Designing a minibinder for Enterococcus faecalis lysozyme

The target is lysozyme from Enterococcus faecalis, with this sequence: MEFYLLAMVTLQMKNIRLNQEWSLQRARLLQILRDDLNEHAALISKLLTIKATQNQFDALVSFSHSKGLGFLPSSDIMHFTNNKEFNSAAREMKLYVYDIGSIKLPKLVERRNAETALYLEGASGNEGNNKSRTYWF

The starting binder is: MASSGRVSDDSLRRIIEIWRARSRVFAREIRARPGLGPEERVAEAERFLATDLGLSLEEFAAVMMEDQ

Here is the predicted structure of the unmutated complex.
């Protein structure tokens, strides 16, 4: 709610008017975003050698969008995913919370937490591994 | 085998919810920061959109605002 109000003030300061053309412009913008995400989704579909859950797929798409198309190929994340070592894959995803060298982005930690929580929701793989349950940070 | 490599409407909704969760934290932090004028708040919002979400302001408005 509060961020919505901030967005409205920001649009007004940029002299962006919400009118009937906005509905068409909004639809076009959402299609552009979907097309961008589809590029990541297509890559991830080619990289997967197992039947990932929809939650895992969506989480990987969000992660790939954050890191760029070149990141997941050859990554340890995809290696662990393809071996059904899902707790290890999620741990690897959580490592990518830094900018170009050092810890600076606490907000990125929250994005990775949301992505890994989605990735693990309902996943079956290393479920019986006690060590995996104790290392979610 | 039926995975098309395309983002369904349901998948888009889930990804958007990740972005919205991030935005709520940012909004709380920027609201708590006294002394920012309107232009500084816009600049902080634009920085957040570009660096954390990877969205322009217009794209963010499209995600967060409803038609009608």

Every structure and binding outcome here is a computed prediction, and none has been measured.

What happens when the binder's first helix takes S11E, W19L and A27R? The trio is predicted to diminish binding. Originally, S11 hydrogen-bonds to target Q54 and D58, W19 rests against target L37 and H65, and A27 against target E2 and F3. The variant has no reliable placement, so its contacts cannot explain the loss.

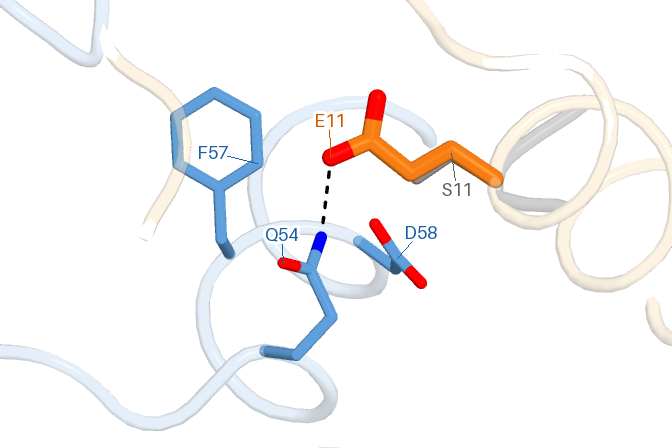
Binder mutation S11E near target Q54, F57 and D58, with the old side chain gray, the new one orange and target residues blue. These views use one predicted model apiece and draw its polar contacts as dashes; the text follows the consensus of the predictions, so the two can differ.

What about S11A and R22K in that helix, with D52L in the loop after the second? This step is predicted to be damaging. Alanine cannot make serine's side-chain hydrogen bonds, and lysine may not reproduce R22's links to target K107 and E110. D52 also touched target K107, but no dependable model shows what replaces these contacts.

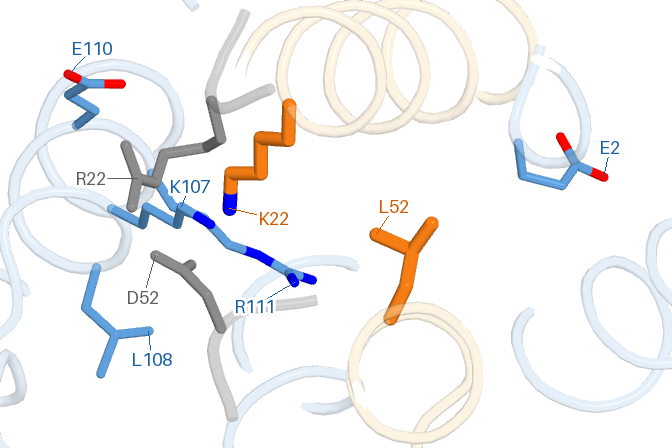
Binder mutations R22K and D52L near target K107, E110 and R111.

How do R14F and A27D in the first helix fare with E66G in the third? Predicted binding falls, and the binder's position becomes uncertain. Phenylalanine cannot keep R14's hydrogen bond to target N55, aspartate could repel target E2, and glycine tends to loosen helices.

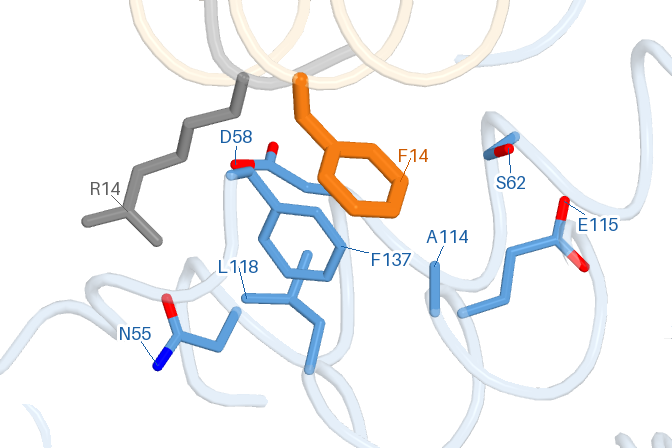
Binder mutation R14F near target N55, D58 and L118.

Suppose we combine S3L in the opening loop with R14M, S23N and D52W? Together they are predicted to diminish binding. S3 and S23 only graze lysozyme, so losing the polar side chains at binder positions 14 and 52 may matter more, though no trustworthy complex emerges to confirm it.

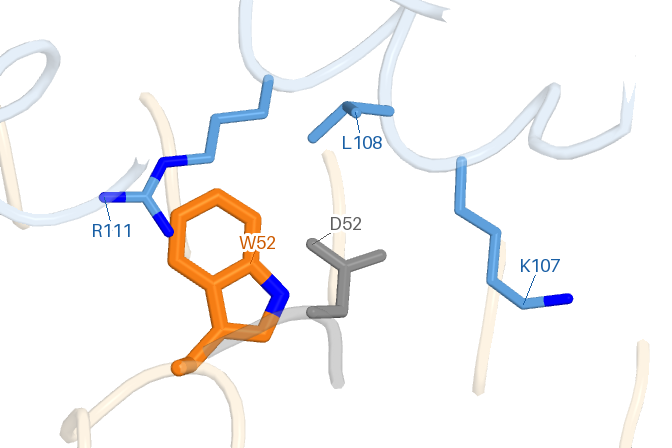
Binder mutation D52W, overlaid on the earlier design's pose, near target K107, L108 and R111.

And S3Y and V7T in the opening loop, with E46Y and A61W in the second and third helices? The prediction is again damaging, with no settled binding position. Tyrosine gives up E46's salt bridge to target K14, and tryptophan may crowd target L11 and W22, where A61 sat.

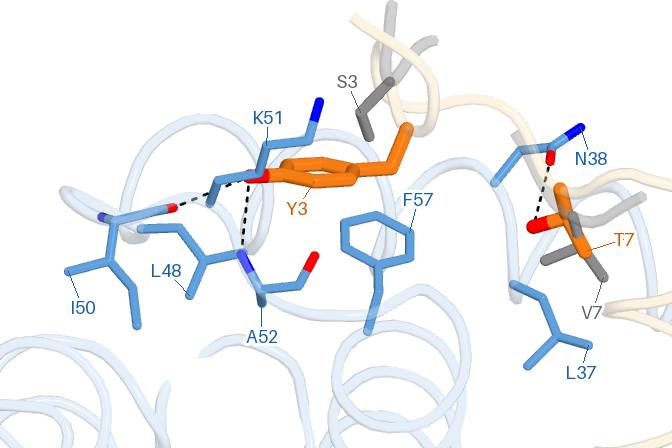
Binder mutations V7T and S3Y near target L37, N38 and F57.

What do W19Y, A62L and the tail mutation D67E do? They are predicted to be tolerated, without a gain. Binder Y19 trades tryptophan's packing for a hydrogen bond to target H65 and contact with R111. Binder L62 still meets target L29 and L30, and E67 preserves the salt bridge to target R26. The starting design remains the current lead.

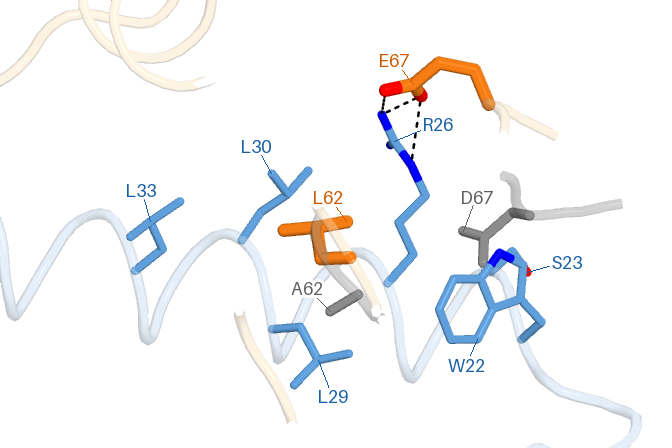
Binder mutations A62L and D67E near target R26, L29 and L30.

Where do R6L, D9T and E29Y, spanning the opening loop and first helix, take us? They are predicted to diminish binding. No convincing complex forms in the model, but the neutral replacements cannot keep D9's salt bridge to target R34 or E29's to target K107.

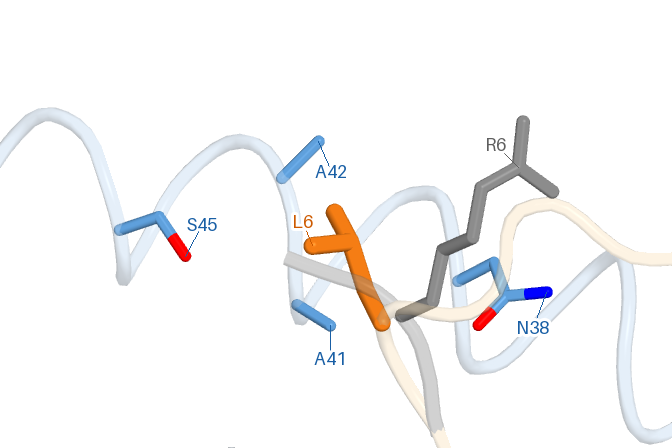
Binder mutation R6L near target N38, A41 and A42.

What if each helix takes a mutation, with R22E, R41I and A61V? This step is predicted to boost binding greatly, and all three enter the current lead. Binder R22 paired with target E110 but lay beside positive K107 and R111. Glutamate instead pairs with R111, plausibly a better match for that patch. Binder I41 packs against target Y4 and L5, where arginine had no steady partner, and V61 meets target M13 and W22. The credit cannot be divided among them.

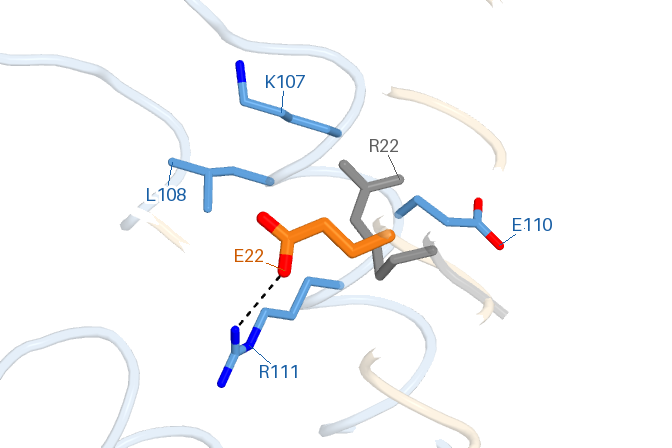
Binder mutation R22E near target K107, E110 and R111.

How does this design respond to G5W in the opening loop, plus D9Y and S11H? The set is predicted to be severely damaging, leaving no credible placement. Tryptophan may not fit where glycine skimmed target A41 and A42. Binder D9's salt bridge to target R34 is also forfeited, and the serine that bonded to target Q54 and D58 is replaced.

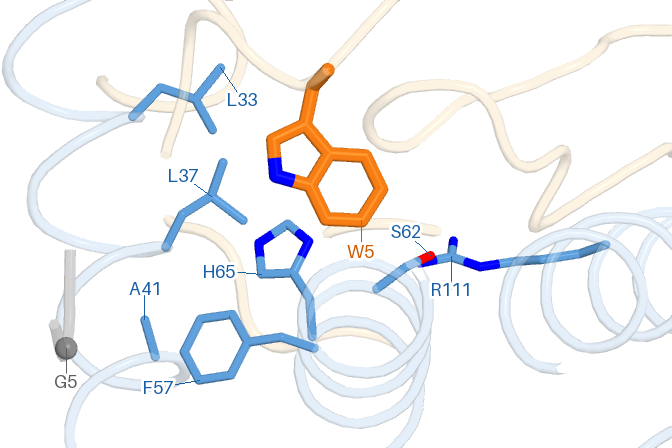
Binder mutation G5W, overlaid on the earlier design's pose, near target L37, A41 and F57.

Now what of R6Y, S23V and D67E? These are predicted to be advantageous, and they join the current lead. Binder V23 gains packing against target E2, which serine lacked. Y6 and E67 only brush lysozyme, like their predecessors, so the contacts explain little beyond some added packing.

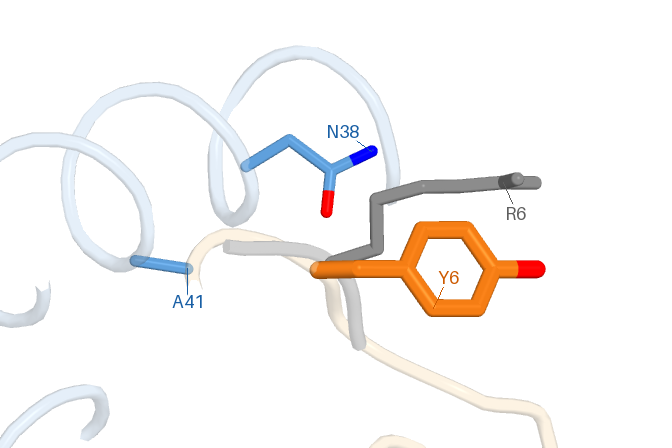
Binder mutation R6Y near target N38 and A41.

What follows from E17R and W19P in the first helix, with A62V and M65A in the third? Predicted binding drops sharply. Binder position 17 has no steady contact either way, but P19 loses tryptophan's packing on target L33, L37 and H65, and proline probably distorts the helix. Binder V62 loses a backbone hydrogen bond to target R26, while A65 gives up methionine's reach to target L6 and L18.

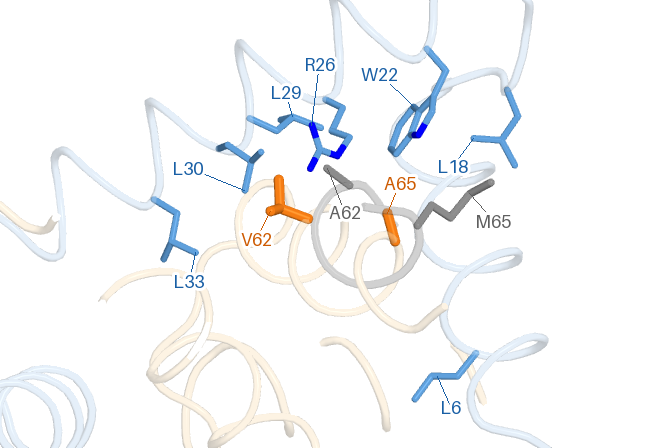
Binder mutations A62V and M65A near target W22, R26, L29 and L30.

How about S3K, F48Y, L55N and V61I, scattered along the chain? They are predicted to diminish binding greatly, and the binder shifts. Its Y48 still meets target K107, and position 3 loses only a glancing contact. However, polar N55 abandons leucine's packing on target L33, and I61 keeps target W22 but loses M13. Lost hydrophobic contact is a plausible cause.

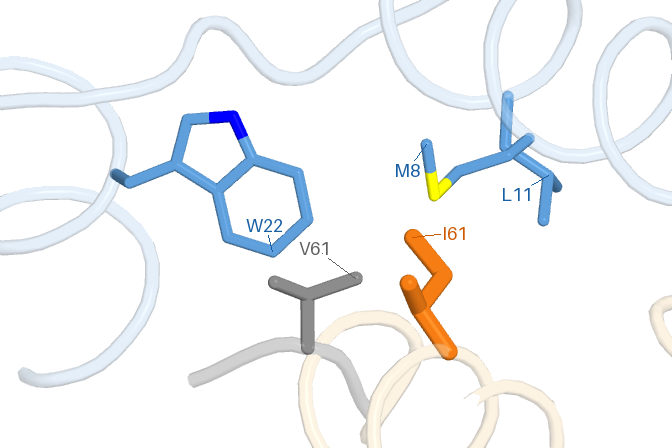
Binder mutation V61I near target M8, L11 and W22, with the old binder overlaid on the new pose.

What comes of V7D in the opening loop, with V61M and E66Q in the third helix? This combination is predicted to be damaging. Binder V7 packed against target L37 and N38 and made backbone hydrogen bonds, whereas aspartate only bonds to N38. Binder M61 leaves target W22 for V9 and I16 while keeping M13, and Q66 lets go of target R26.

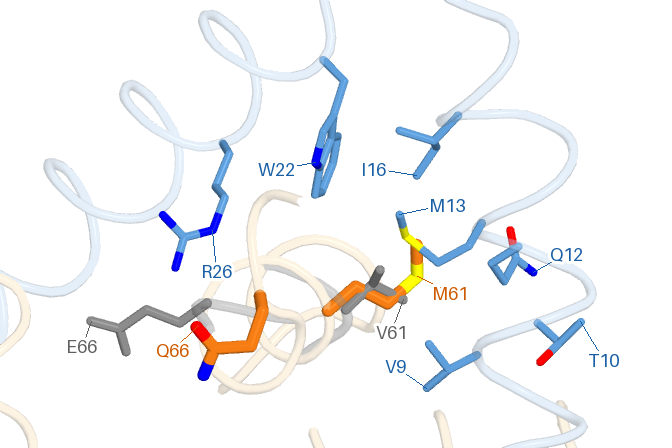
Binder mutations V61M and E66Q near target M13, W22 and R26.

What if Y6R accompanies S11E and W19L? The step is predicted to diminish binding steeply. The binder moves, with R6 only grazing target N38 and L19 making faint contacts where tryptophan packed firmly. Binder E11 keeps a hydrogen bond to target Q54 but puts negative charge beside D58.

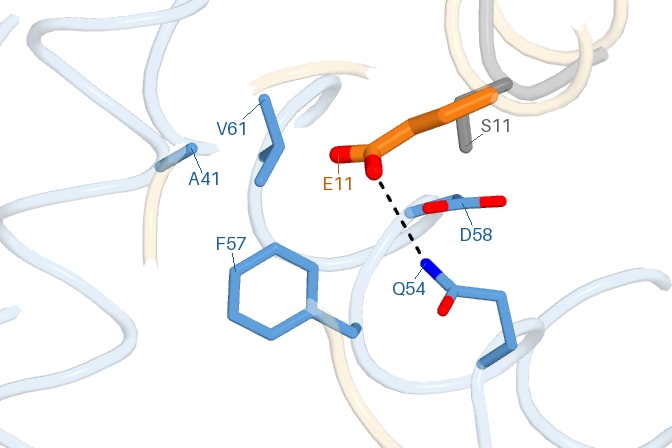
Binder mutation S11E near target Q54, F57 and D58.

And A27R, with L53K in the loop before the third helix and Q68A at the tail? These are predicted to be tolerated, and the current lead stands. As the binder shifts, position 27 loses target M1, and position 53's backbone hydrogen bond moves from target H65 to S66. Position 68 has no steady partner before or after.

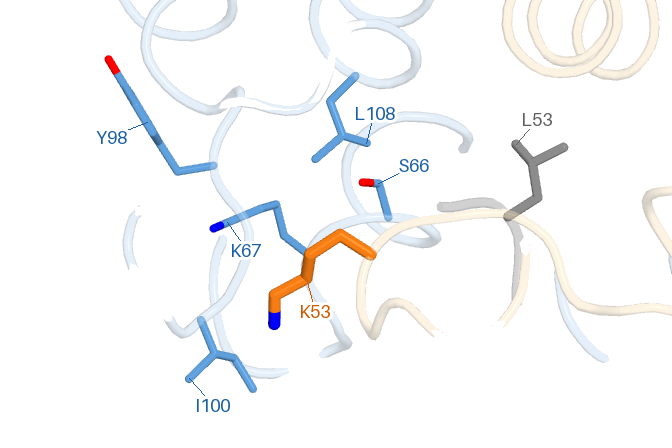
Binder mutation L53K near target S66 and K67, with the old binder overlaid on the new pose.

What, then, do S11E, W19L, A27R and L53K do together? They are predicted to boost binding, and all four pass into the current lead. In a shifted arrangement, binder L12 and I16 join L19 against target L33, and R27 packs on target F3. Binder E11 bonds to target Q54 despite nearby D58, while K53 loses steady contact. Three of these mutations were predicted to harm the starting design, so their value apparently depends on the surrounding sequence and how the binder sits.

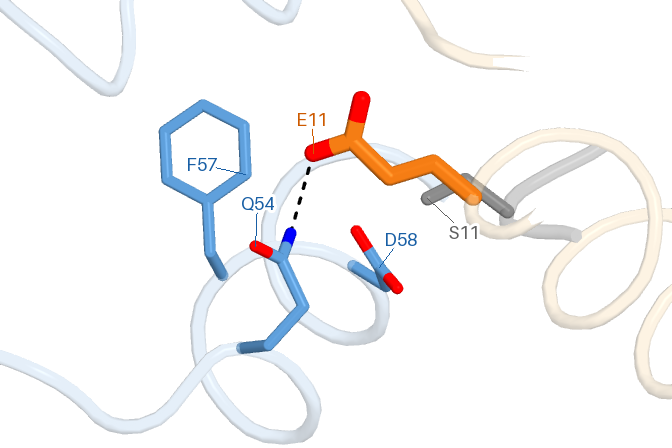
Binder mutation S11E beside target Q54, F57 and D58.

Where do Y6R, L19Y and Q68A leave us? The prediction is diminished binding. Binder Y19 gains hydrogen bonds to target H65 and R111 but leaves L33, as does binder I16. R6 loses tyrosine's packing on target R34, and A68 stays clear. Both steps containing Y6R lose ground, which hints that tyrosine helps, although neither isolates it.

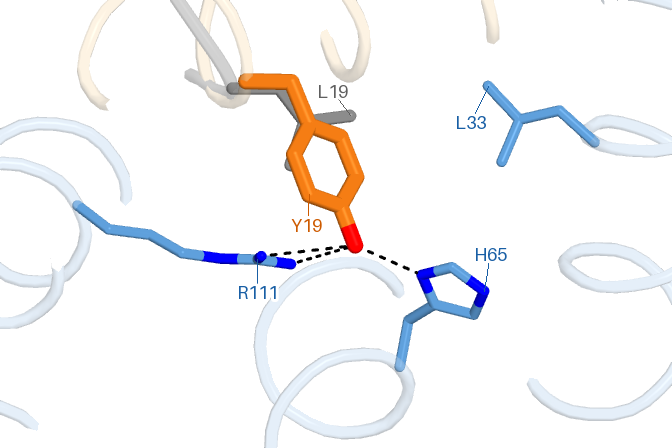
Binder mutation L19Y near target L33, H65 and R111.

What about L12R and R14Q in the first helix, with V42I in the second? They are predicted to be highly damaging, and the binder cannot be placed reliably. Arginine would bring charge to hydrophobic target L33, and glutamine cannot keep R14's salt bridge to target D58. Isoleucine adds bulk where V42 met target T10 and M13.

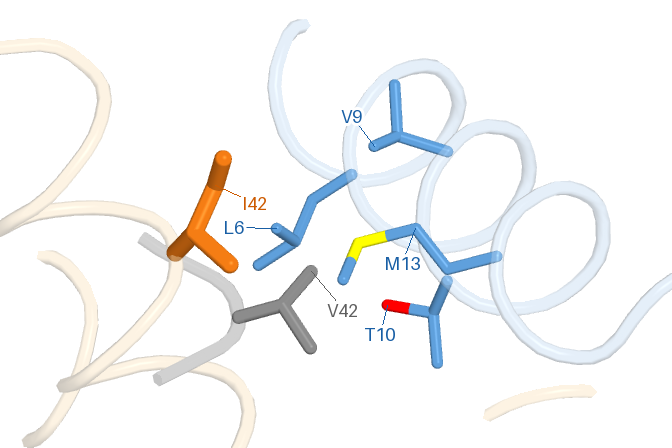
Binder mutation V42I, overlaid on the earlier design's pose, near target T10 and M13.

How do R27L, P38E and L57K fare, one in each helix? Predicted binding is essentially unchanged, so they are not kept. The binder shifts, and these positions lose touch with target F3, V9 and T10 respectively. New packing by binder I41 and M64 on target V9 may compensate.

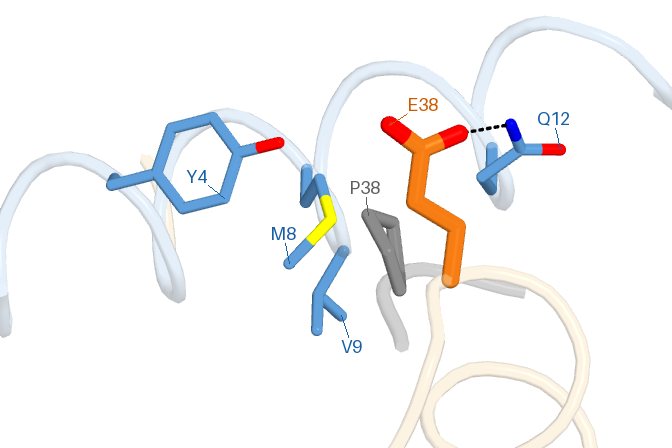
Binder mutation P38E near target M8, V9 and Q12.

The best design overall is the one reached with S11E, W19L, A27R and L53K, and it is predicted to bind far better than the start: MASSGYVSDDELRRIIEILRAEVRVFRREIRARPGLGPEEIVAEAERFLATDKGLSLEEFVAVMMEEQ

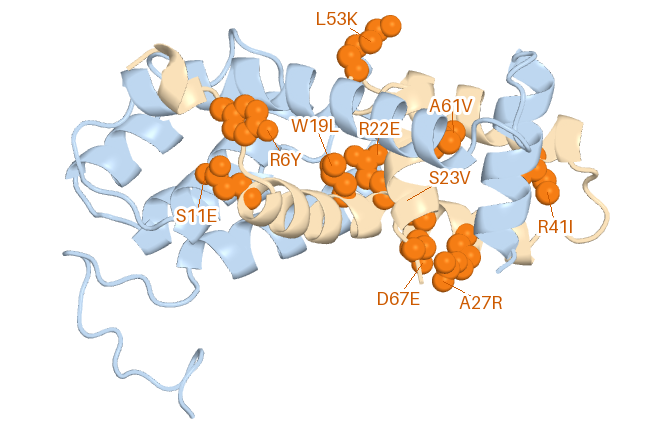
The whole final complex, with the target pale blue, the binder pale orange and side chains that differ from the start as orange spheres.

So what does this lysozyme want? The predictions favor hydrophobic binder side chains at 7 and 15 against target L37, and at 12, 16 and 19 around target L33. They also favor isoleucine at binder position 41 and valines at 42 and 61, facing the target's early residues, including L6, T10 and M13. Around this packing, the favored charges are complementary: binder D9 with target R34, binder R14 with target D58, and binder E22 with target R111. Tyrosine at binder position 6 also looks worth keeping.

The predictions disfavor sets that put charge at binder position 7 or 12, proline at 19, tryptophan at 5, or anything larger than valine at 61, and those that remove the charge at 9 or 14. Because the mutations come in groups, these preferences remain inferences, and each needs judging in the design that carries it.